The surface this binder covers is a run of beta strands and their neighboring loops, rich in acidic side chains, with a few aromatic and aliphatic ones alongside. It belongs to a DUF5991 domain-containing protein from Vibrio, and the binder is a 113-residue nanobody. Every structure and effect on binding here is a computer's prediction, not a measurement.

The target sequence: MNWILGILLSASFASSASVSNEWDGTYGCELDMGKSNSGLNTWSEYELKIENNSCSLTILGFQTNENIMCQSQLVDGTLNILFASYADGSFKNLYGVQVYKVNENLVQLTKENNEILTEWKSLWPGEPVSRRHKCFDKS

The starting nanobody: DVQLQASGGGSVQAGGSLRLSCVASQNVFSNNRAGWYRQVPGSQRERVALIRKDKTFYAGSVEGRFTISRDNAKNSIYLQMNNLKPEDSAVYYCRAQDGNEYWGQGTQVTVSS

Backbone model:
């Protein structure tokens, strides 16, 4: 495994043909997530930048500051945002924890009537946020 | 590079008003996410108001009292704060995001009872 060929991960780059210029751009999503136990409003903001089959995702929020590098993969009209690494090339967050595996699906986007439907996967922040709702829109 | 300068803070009594200004050294507010955030020492920073495209968002605690606006000709955003309460006391930071992230250095707002 580990000496082997960054394996299927490297071979998966052949899927670059699955992403079109249609999704290239910058997208934003802003969430209000209720109050903390201390009575402060909790919040998150996402910025997703897509260029061909690569992307970056910045997450800033109440107790969150993450910079994620990702891959985008279009399958049957659904754009999948897949974890690649953090911005520093690490697979572990600032606390030394590996929260996501390489190629883990973070969030899915689908275009519907000039709007974007967001389906949260591993990035789902929990209630009160719906797993499927309108959130990301093009900036 | 790009610098944001926040100003307009001060001391007021409850029920008073203040207007915060944030001026950028370059045109970074047009069509980009921009907003105001506040922090009390020892606490987490919270979002107060945000403007992106033609949409605005407000924290529930300030909705109806605070208004964010943008003046692209002056490379500026503003926060009009009305009917101020002691719990609005904080350092207020402006922010712009155009792929890169820029923060102002903050302006203190103090509301006394």
């Amino acid at each position: 495994m580990n000496w082997i060929l960054g394996i299927l991960l490297s071979a998966s780059f052949a899927s670059s043909a699955s992403v079109s210029n249609e999704w290239d751009g910058t997208y934003g999503c802003e969430l209000d997530m209720g109050k903390s136990n201390s009575g402060l409003n909790t919040w998150s903001e996402y910025e997703l930048k897509i260029e061909n089959n690569s992307c970056s995702l910045t997450i800033l929020g109440f107790q969150t500051n993450e910079n994620i590098m990702c891959q985008s993969q279009l399958v049957d009209g659904t754009l999948n945002i897949l974890f690649a690494s953090y911005a520093d090339g690490s697979f572990k967050n600032l606390y030394g924890v590996q929260v996501y595996k390489v190629n883990e699906n973070l969030v899915q986007l689908t275009k519907e009537n000039n709007e974007i439907l967001t389906e949260w996967k591993s990035l789902w922040p929990g209630e009160p946020v719906s797993r499927r709702h309108k959130c990301f829109d093009k900036s | 590079d790009v610098q944001l300068q926040a100003s307009g803070g001060g001391s007021v009594q409850a029920g008073g008003s203040l207007r915060l200004s944030c001026v950028a050294s370059q045109n970074v507010f047009s069509n980009n996410r921009a907003g105001w955030y506040r922090q009390v020492p020892g606490s987490q920073r919270e979002r107060v108001a945000l403007i992106r495209k033609d949409k605005t968002f407000y924290a529930g605690s300030v909705e109806g009292r605070f208004t964010i606006s943008r003046d692209n000709a002056k490379n500026s955003i503003y926060l009009q704060m009305n009917n101020l309460k002691p719990e609005d006391s904080a350092v207020y930071y402006c922010r712009a995001q155009d792929g890169n992230e820029y923060w102002g250095q903050g302006t203190q707002v103090t509301v006394s009872s």

Residues are numbered sequentially along each chain, not by an antibody scheme. At the outset, the binder's Arg33, Arg47, Arg52 and Arg95 pair with the target's Glu30, Asp32, Glu45 and Asp137, while its framework rests against target Trp43 and Phe62. Each mutant is built on the best design so far, called the parent.

Were the binder to take on glutamate in place of Arg33 and alanine in place of Leu50, the predicted result would be a large loss of binding. In the parent, Arg33 of CDR1 forms a salt bridge with target Glu30 and a hydrogen bond to the backbone of target Tyr46, while Leu50 of CDR2 lies against target Glu30 and Glu45. The mutant cannot be placed reliably. Repulsion between acids is a plausible cause, though the swaps are not separated.

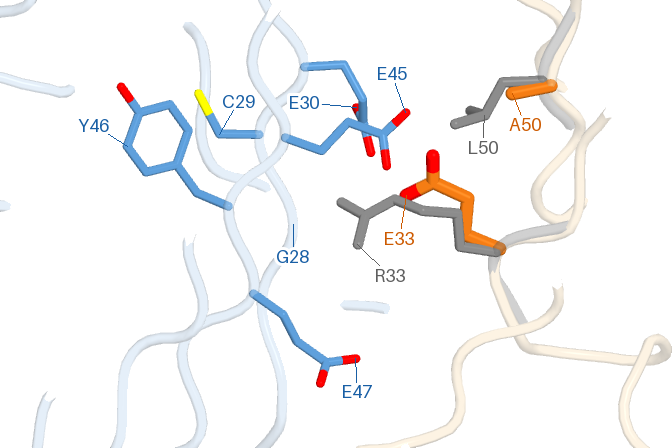
Glutamate in place of Arg33 and alanine in place of Leu50, overlaid on the parent's pose near target Glu30 and Glu45, with old side chains gray, new ones orange and target residues blue. Dashes in these pictures mark polar contacts in a single prediction; the text goes by what most predictions agree on, which may be fewer bonds.

Lysine in place of Arg33 and glycine in place of Leu50, versus the parent: about equivalent in predicted binding. Lys33 bridges to target Glu30 and Glu45, Gly50 gives up the leucine's packing, and the backbone of binder Gly60 gains a hydrogen bond to target Asp32. With a positive charge at 33, the leucine seems dispensable. The parent stays.

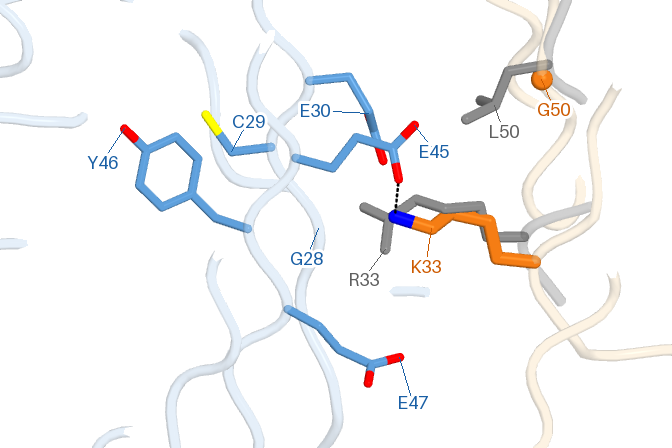
Lysine in place of Arg33 and glycine in place of Leu50, beside target Glu30 and Glu45.

For lysine in place of Phe57 and glutamine in place of Ala59, the computed effect on binding is essentially null. In CDR2, Phe57 only grazes target Glu30, whereas Lys57 pairs with target Asp32 and leans on Trp43. Position 59 trades a faint touch on target Asn41 for one on Trp43. The added contacts bring no clear benefit, and neither swap is kept.

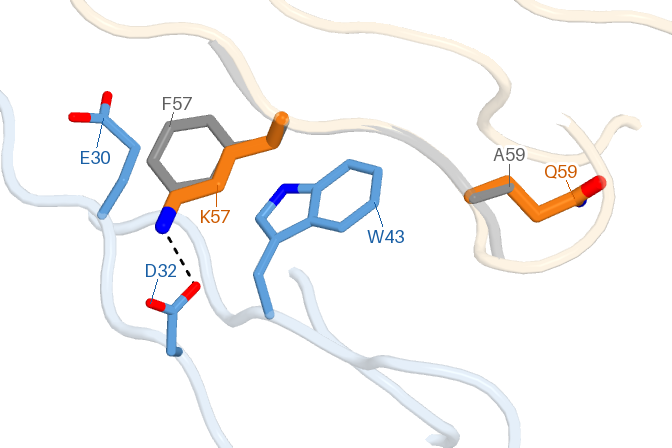
Lysine in place of Phe57 and glutamine in place of Ala59 near target Glu30, Asp32 and Trp43, with the parent overlaid on the new pose.

With arginine in place of Leu50 and glutamine in place of Arg52, the binder would be expected to bind far more weakly. Arg52 of CDR2 links target Glu30 and Asp137 through salt bridges and hydrogen-bonds to the backbone of target Gly28. No dependable pose emerges for the mutant. Neutral glutamine cannot form those bridges, and arginine may crowd the leucine's spot by target Glu30 and Glu45.

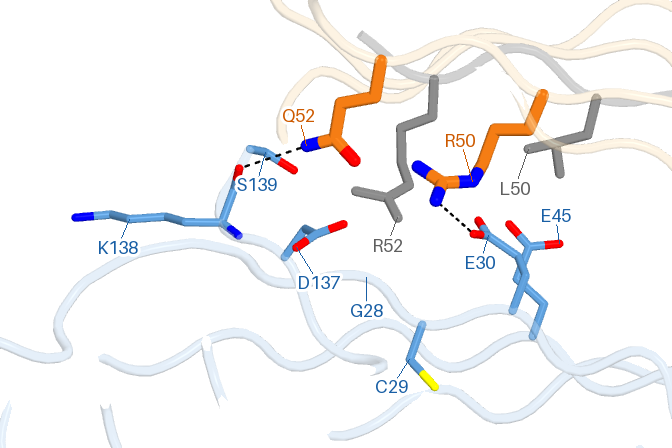
Arginine in place of Leu50 and glutamine in place of Arg52, with target Gly28, Glu30, Glu45 and Asp137.

Arginine in place of Lys55 and threonine in place of Arg95, against the parent: predicted to be much weaker. Lys55 of CDR2 pairs with target Asp137, and Arg95 of CDR3 pairs with target Glu45 while resting on Leu60. The mutant's placement is uncertain. Threonine sacrifices both charge and reach, making it the likelier culprit, but neither swap is tested alone.

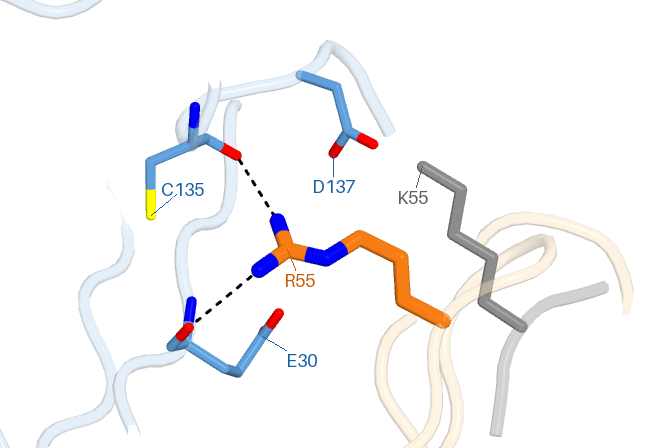
Arginine in place of Lys55, near target Glu30 and Asp137.

For asparagine in place of Lys53 and lysine in place of Gln97, the predicted effect on binding is favorable. Asn53 in CDR2 preserves the hydrogen bond to the backbone of target Lys138 and the contact with Ser139. In CDR3, Lys97 turns a hydrogen bond with target Glu47 into a salt bridge, and binder Arg47 also settles against target Glu30. Either swap could be responsible, and both enter the new parent.

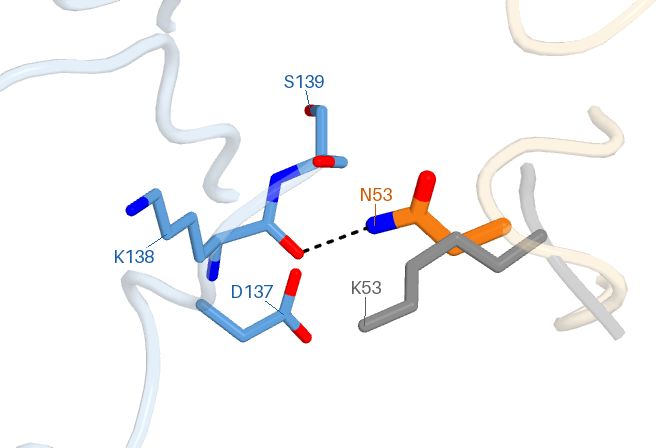
Asparagine in place of Lys53, beside target Asp137, Lys138 and Ser139.

Were this parent given asparagine in place of Arg52 and tyrosine in place of Phe57, modelled binding would fall sharply. Tyrosine retains the ring that lies on target Glu30, but asparagine is uncharged and probably too short to span target Glu30 and Asp137 as arginine does. Without a trustworthy pose, that remains an inference.

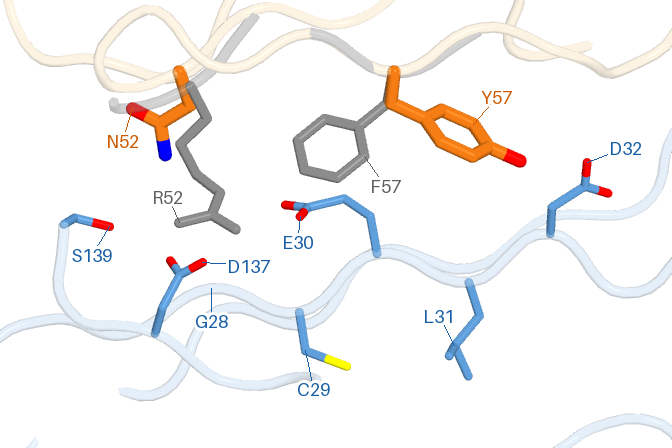
Asparagine in place of Arg52 and tyrosine in place of Phe57, overlaid on the parent's pose near target Gly28, Glu30 and Asp137.

Tyrosine in place of Leu50, versus the parent: weaker in predicted binding. Leucine touches target Glu30, while tyrosine hydrogen-bonds to it and reaches Glu45 too. However, binder Arg33 shifts its salt bridge and packing from target Glu45 to Glu47, and binder Arg47 loses its contact with target Glu30. The bulky ring may cost its neighbors more than it contributes.

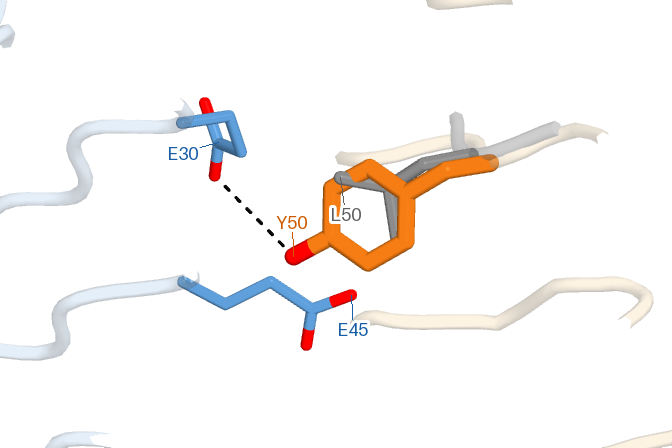
Tyrosine in place of Leu50, with target Glu30 and Glu45.

Serine in place of Lys97 has a favorable computed effect on binding. The salt bridge to target Glu47 disappears, and serine makes no lasting contact, so the contacts do not explain the gain. That bridge is apparently unnecessary, and Ser97 joins the parent.

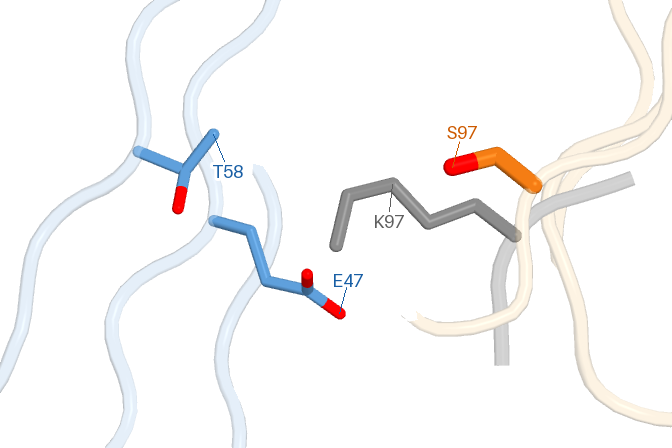
Serine in place of Lys97, near target Glu47 and Thr58.

Putting lysine in place of Arg52 would bring a large predicted loss of binding. The charge survives, yet the mutant finds no convincing pose. Arginine's flat guanidinium group donates hydrogen bonds in a broad fan, which probably lets it hold target Gly28, Glu30 and Asp137 together as lysine's compact amine cannot.

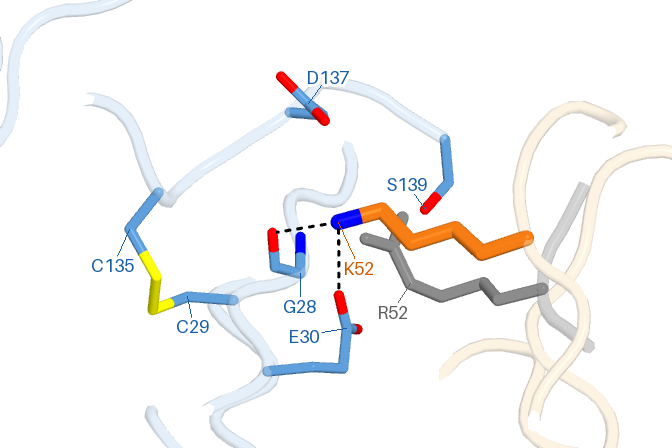
Lysine in place of Arg52, among target Gly28, Glu30 and Asp137.

Histidine in place of Tyr58 and serine in place of Ala59, compared with the parent: predicted to be weaker. Position 58 in CDR2 loses its light touch on target Asp32, and Ser59 only brushes target Asn41, where alanine sits snugly. Elsewhere, binder Arg47 gains a salt bridge to target Asp32, but binder Arg52 stops packing against target Glu30. Looser packing may be the cost, from either swap.

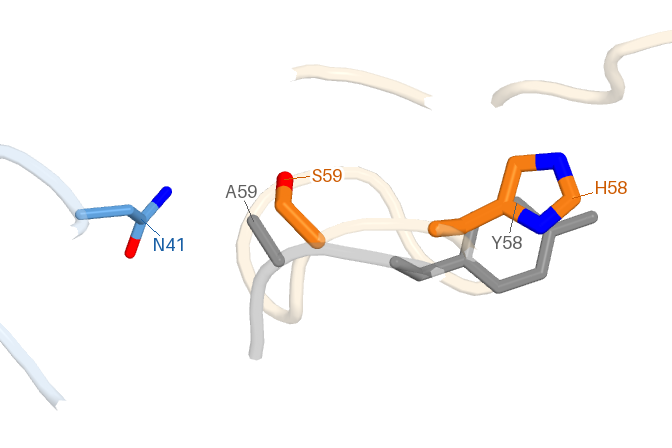
Histidine in place of Tyr58 and serine in place of Ala59, with target Asn41.

For glycine in place of Leu50 and tyrosine in place of Phe57, the modelled effect on binding is favorable. Glycine withdraws from target Glu30 and Glu45, while tyrosine keeps a ring on Glu30. Around that same glutamate, binder Arg33 gains packing, Arg52 loses packing but keeps its salt bridge, and Lys55 switches over from target Asp137. Removing the leucine may give these basic side chains room to rearrange, though the gain belongs to the pair. Both swaps are carried forward.

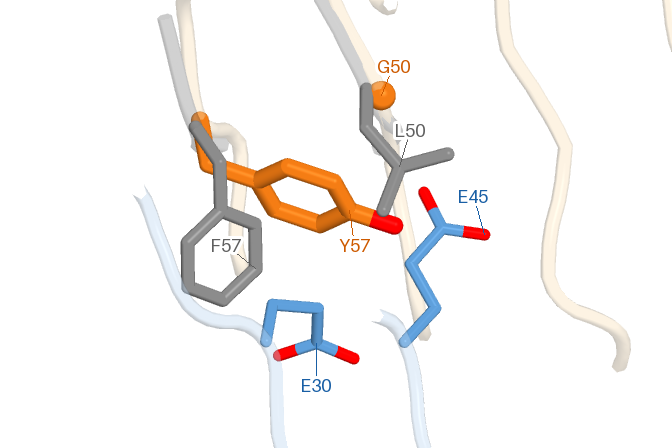
Glycine in place of Leu50 and tyrosine in place of Phe57, beside target Glu30 and Glu45.

Were the binder to carry glutamate in place of Arg33 and tyrosine in place of Arg52, predicted binding would drop steeply. Both arginines bridge to target Glu30 in the parent, and the mutant has no reliable fit. An acid and a neutral ring are presumably poor partners for this negative patch.

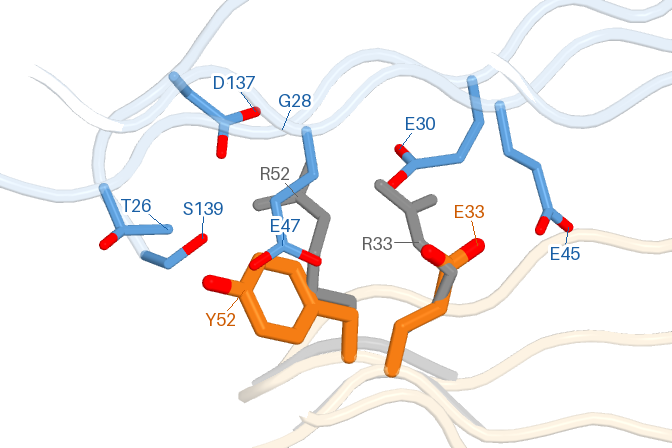
Glutamate in place of Arg33 and tyrosine in place of Arg52, overlaid on the parent's pose near target Glu30, Glu45 and Asp137.

Glycine in place of Arg52 and leucine in place of Ser97, versus the parent: far weaker, as computed. Ser97 only skims target Glu47, whereas Arg52 now adds a hydrogen bond with target Ser139 to its network. Losing that network is the likelier cause, but the pose is unresolved and leucine may contribute.

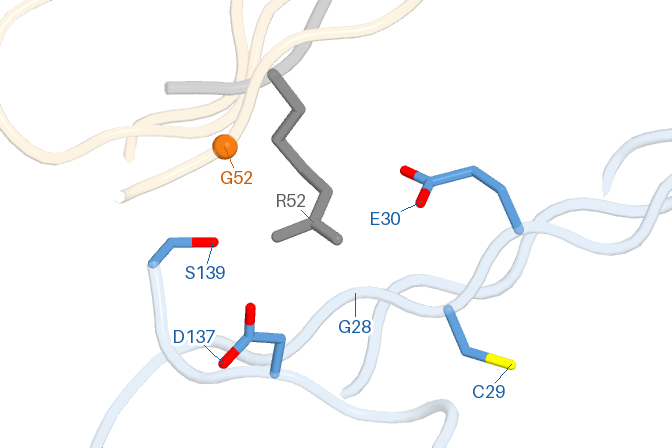
Glycine in place of Arg52, with target Gly28, Glu30, Asp137 and Ser139.

The predicted effect of isoleucine in place of Arg52 is strongly unfavorable. A branched hydrocarbon can supply neither the salt bridges to target Glu30 and Asp137 nor the hydrogen bonds to Gly28 and Ser139, which likely explains why no credible complex emerges.

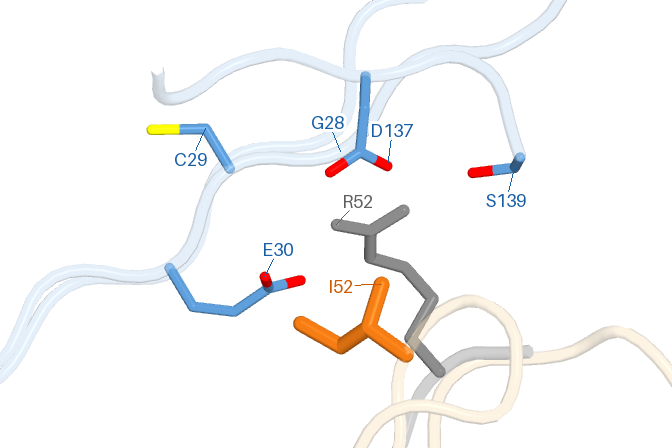
Isoleucine in place of Arg52, overlaid on the parent's pose near target Gly28, Glu30 and Asp137.

The best design overall carries glycine in place of Leu50, asparagine in place of Lys53, tyrosine in place of Phe57 and serine in place of Gln97. It is predicted to bind far better than the start, with moderate confidence in the modelled interface.

Its sequence: DVQLQASGGGSVQAGGSLRLSCVASQNVFSNNRAGWYRQVPGSQRERVAGIRNDKTYYAGSVEGRFTISRDNAKNSIYLQMNNLKPEDSAVYYCRASDGNEYWGQGTQVTVSS

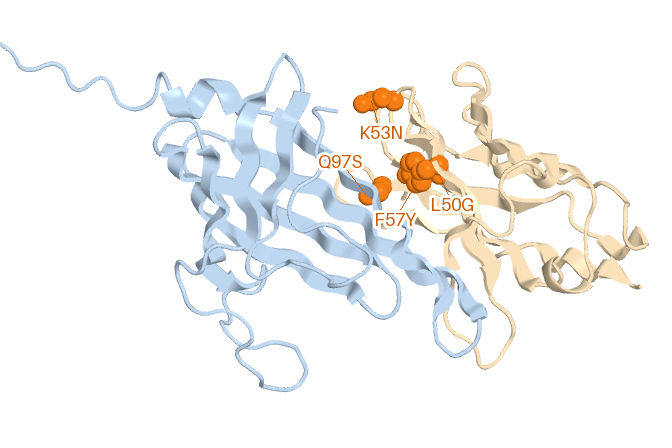
The whole final complex, with the target pale blue, the binder pale orange and side chains that differ from the start as orange spheres.

Against this target, the predictions favor well-placed positive charge. The clearest preference is arginine at binder position 52, spanning target Gly28, Glu30 and Asp137: every mutant lacking it fares far worse, even with lysine there. Paired swaps also suggest keeping arginine or lysine at 33, facing target Glu30 and Glu45, and arginine at 95, facing Glu45. The binder's Tyr37, Gln44 and Arg47, never varied, complete the modelled interface around target Trp43, Glu45 and Phe62.

Around that core, the predictions favor glycine at 50 together with tyrosine at 57, accept asparagine at 53, and prefer a small serine to lysine at 97. They argue against a bulky ring at 50 and, less directly, an acid at 33. They also caution against adding salt bridges for their own sake, since an extra one need not improve predicted binding.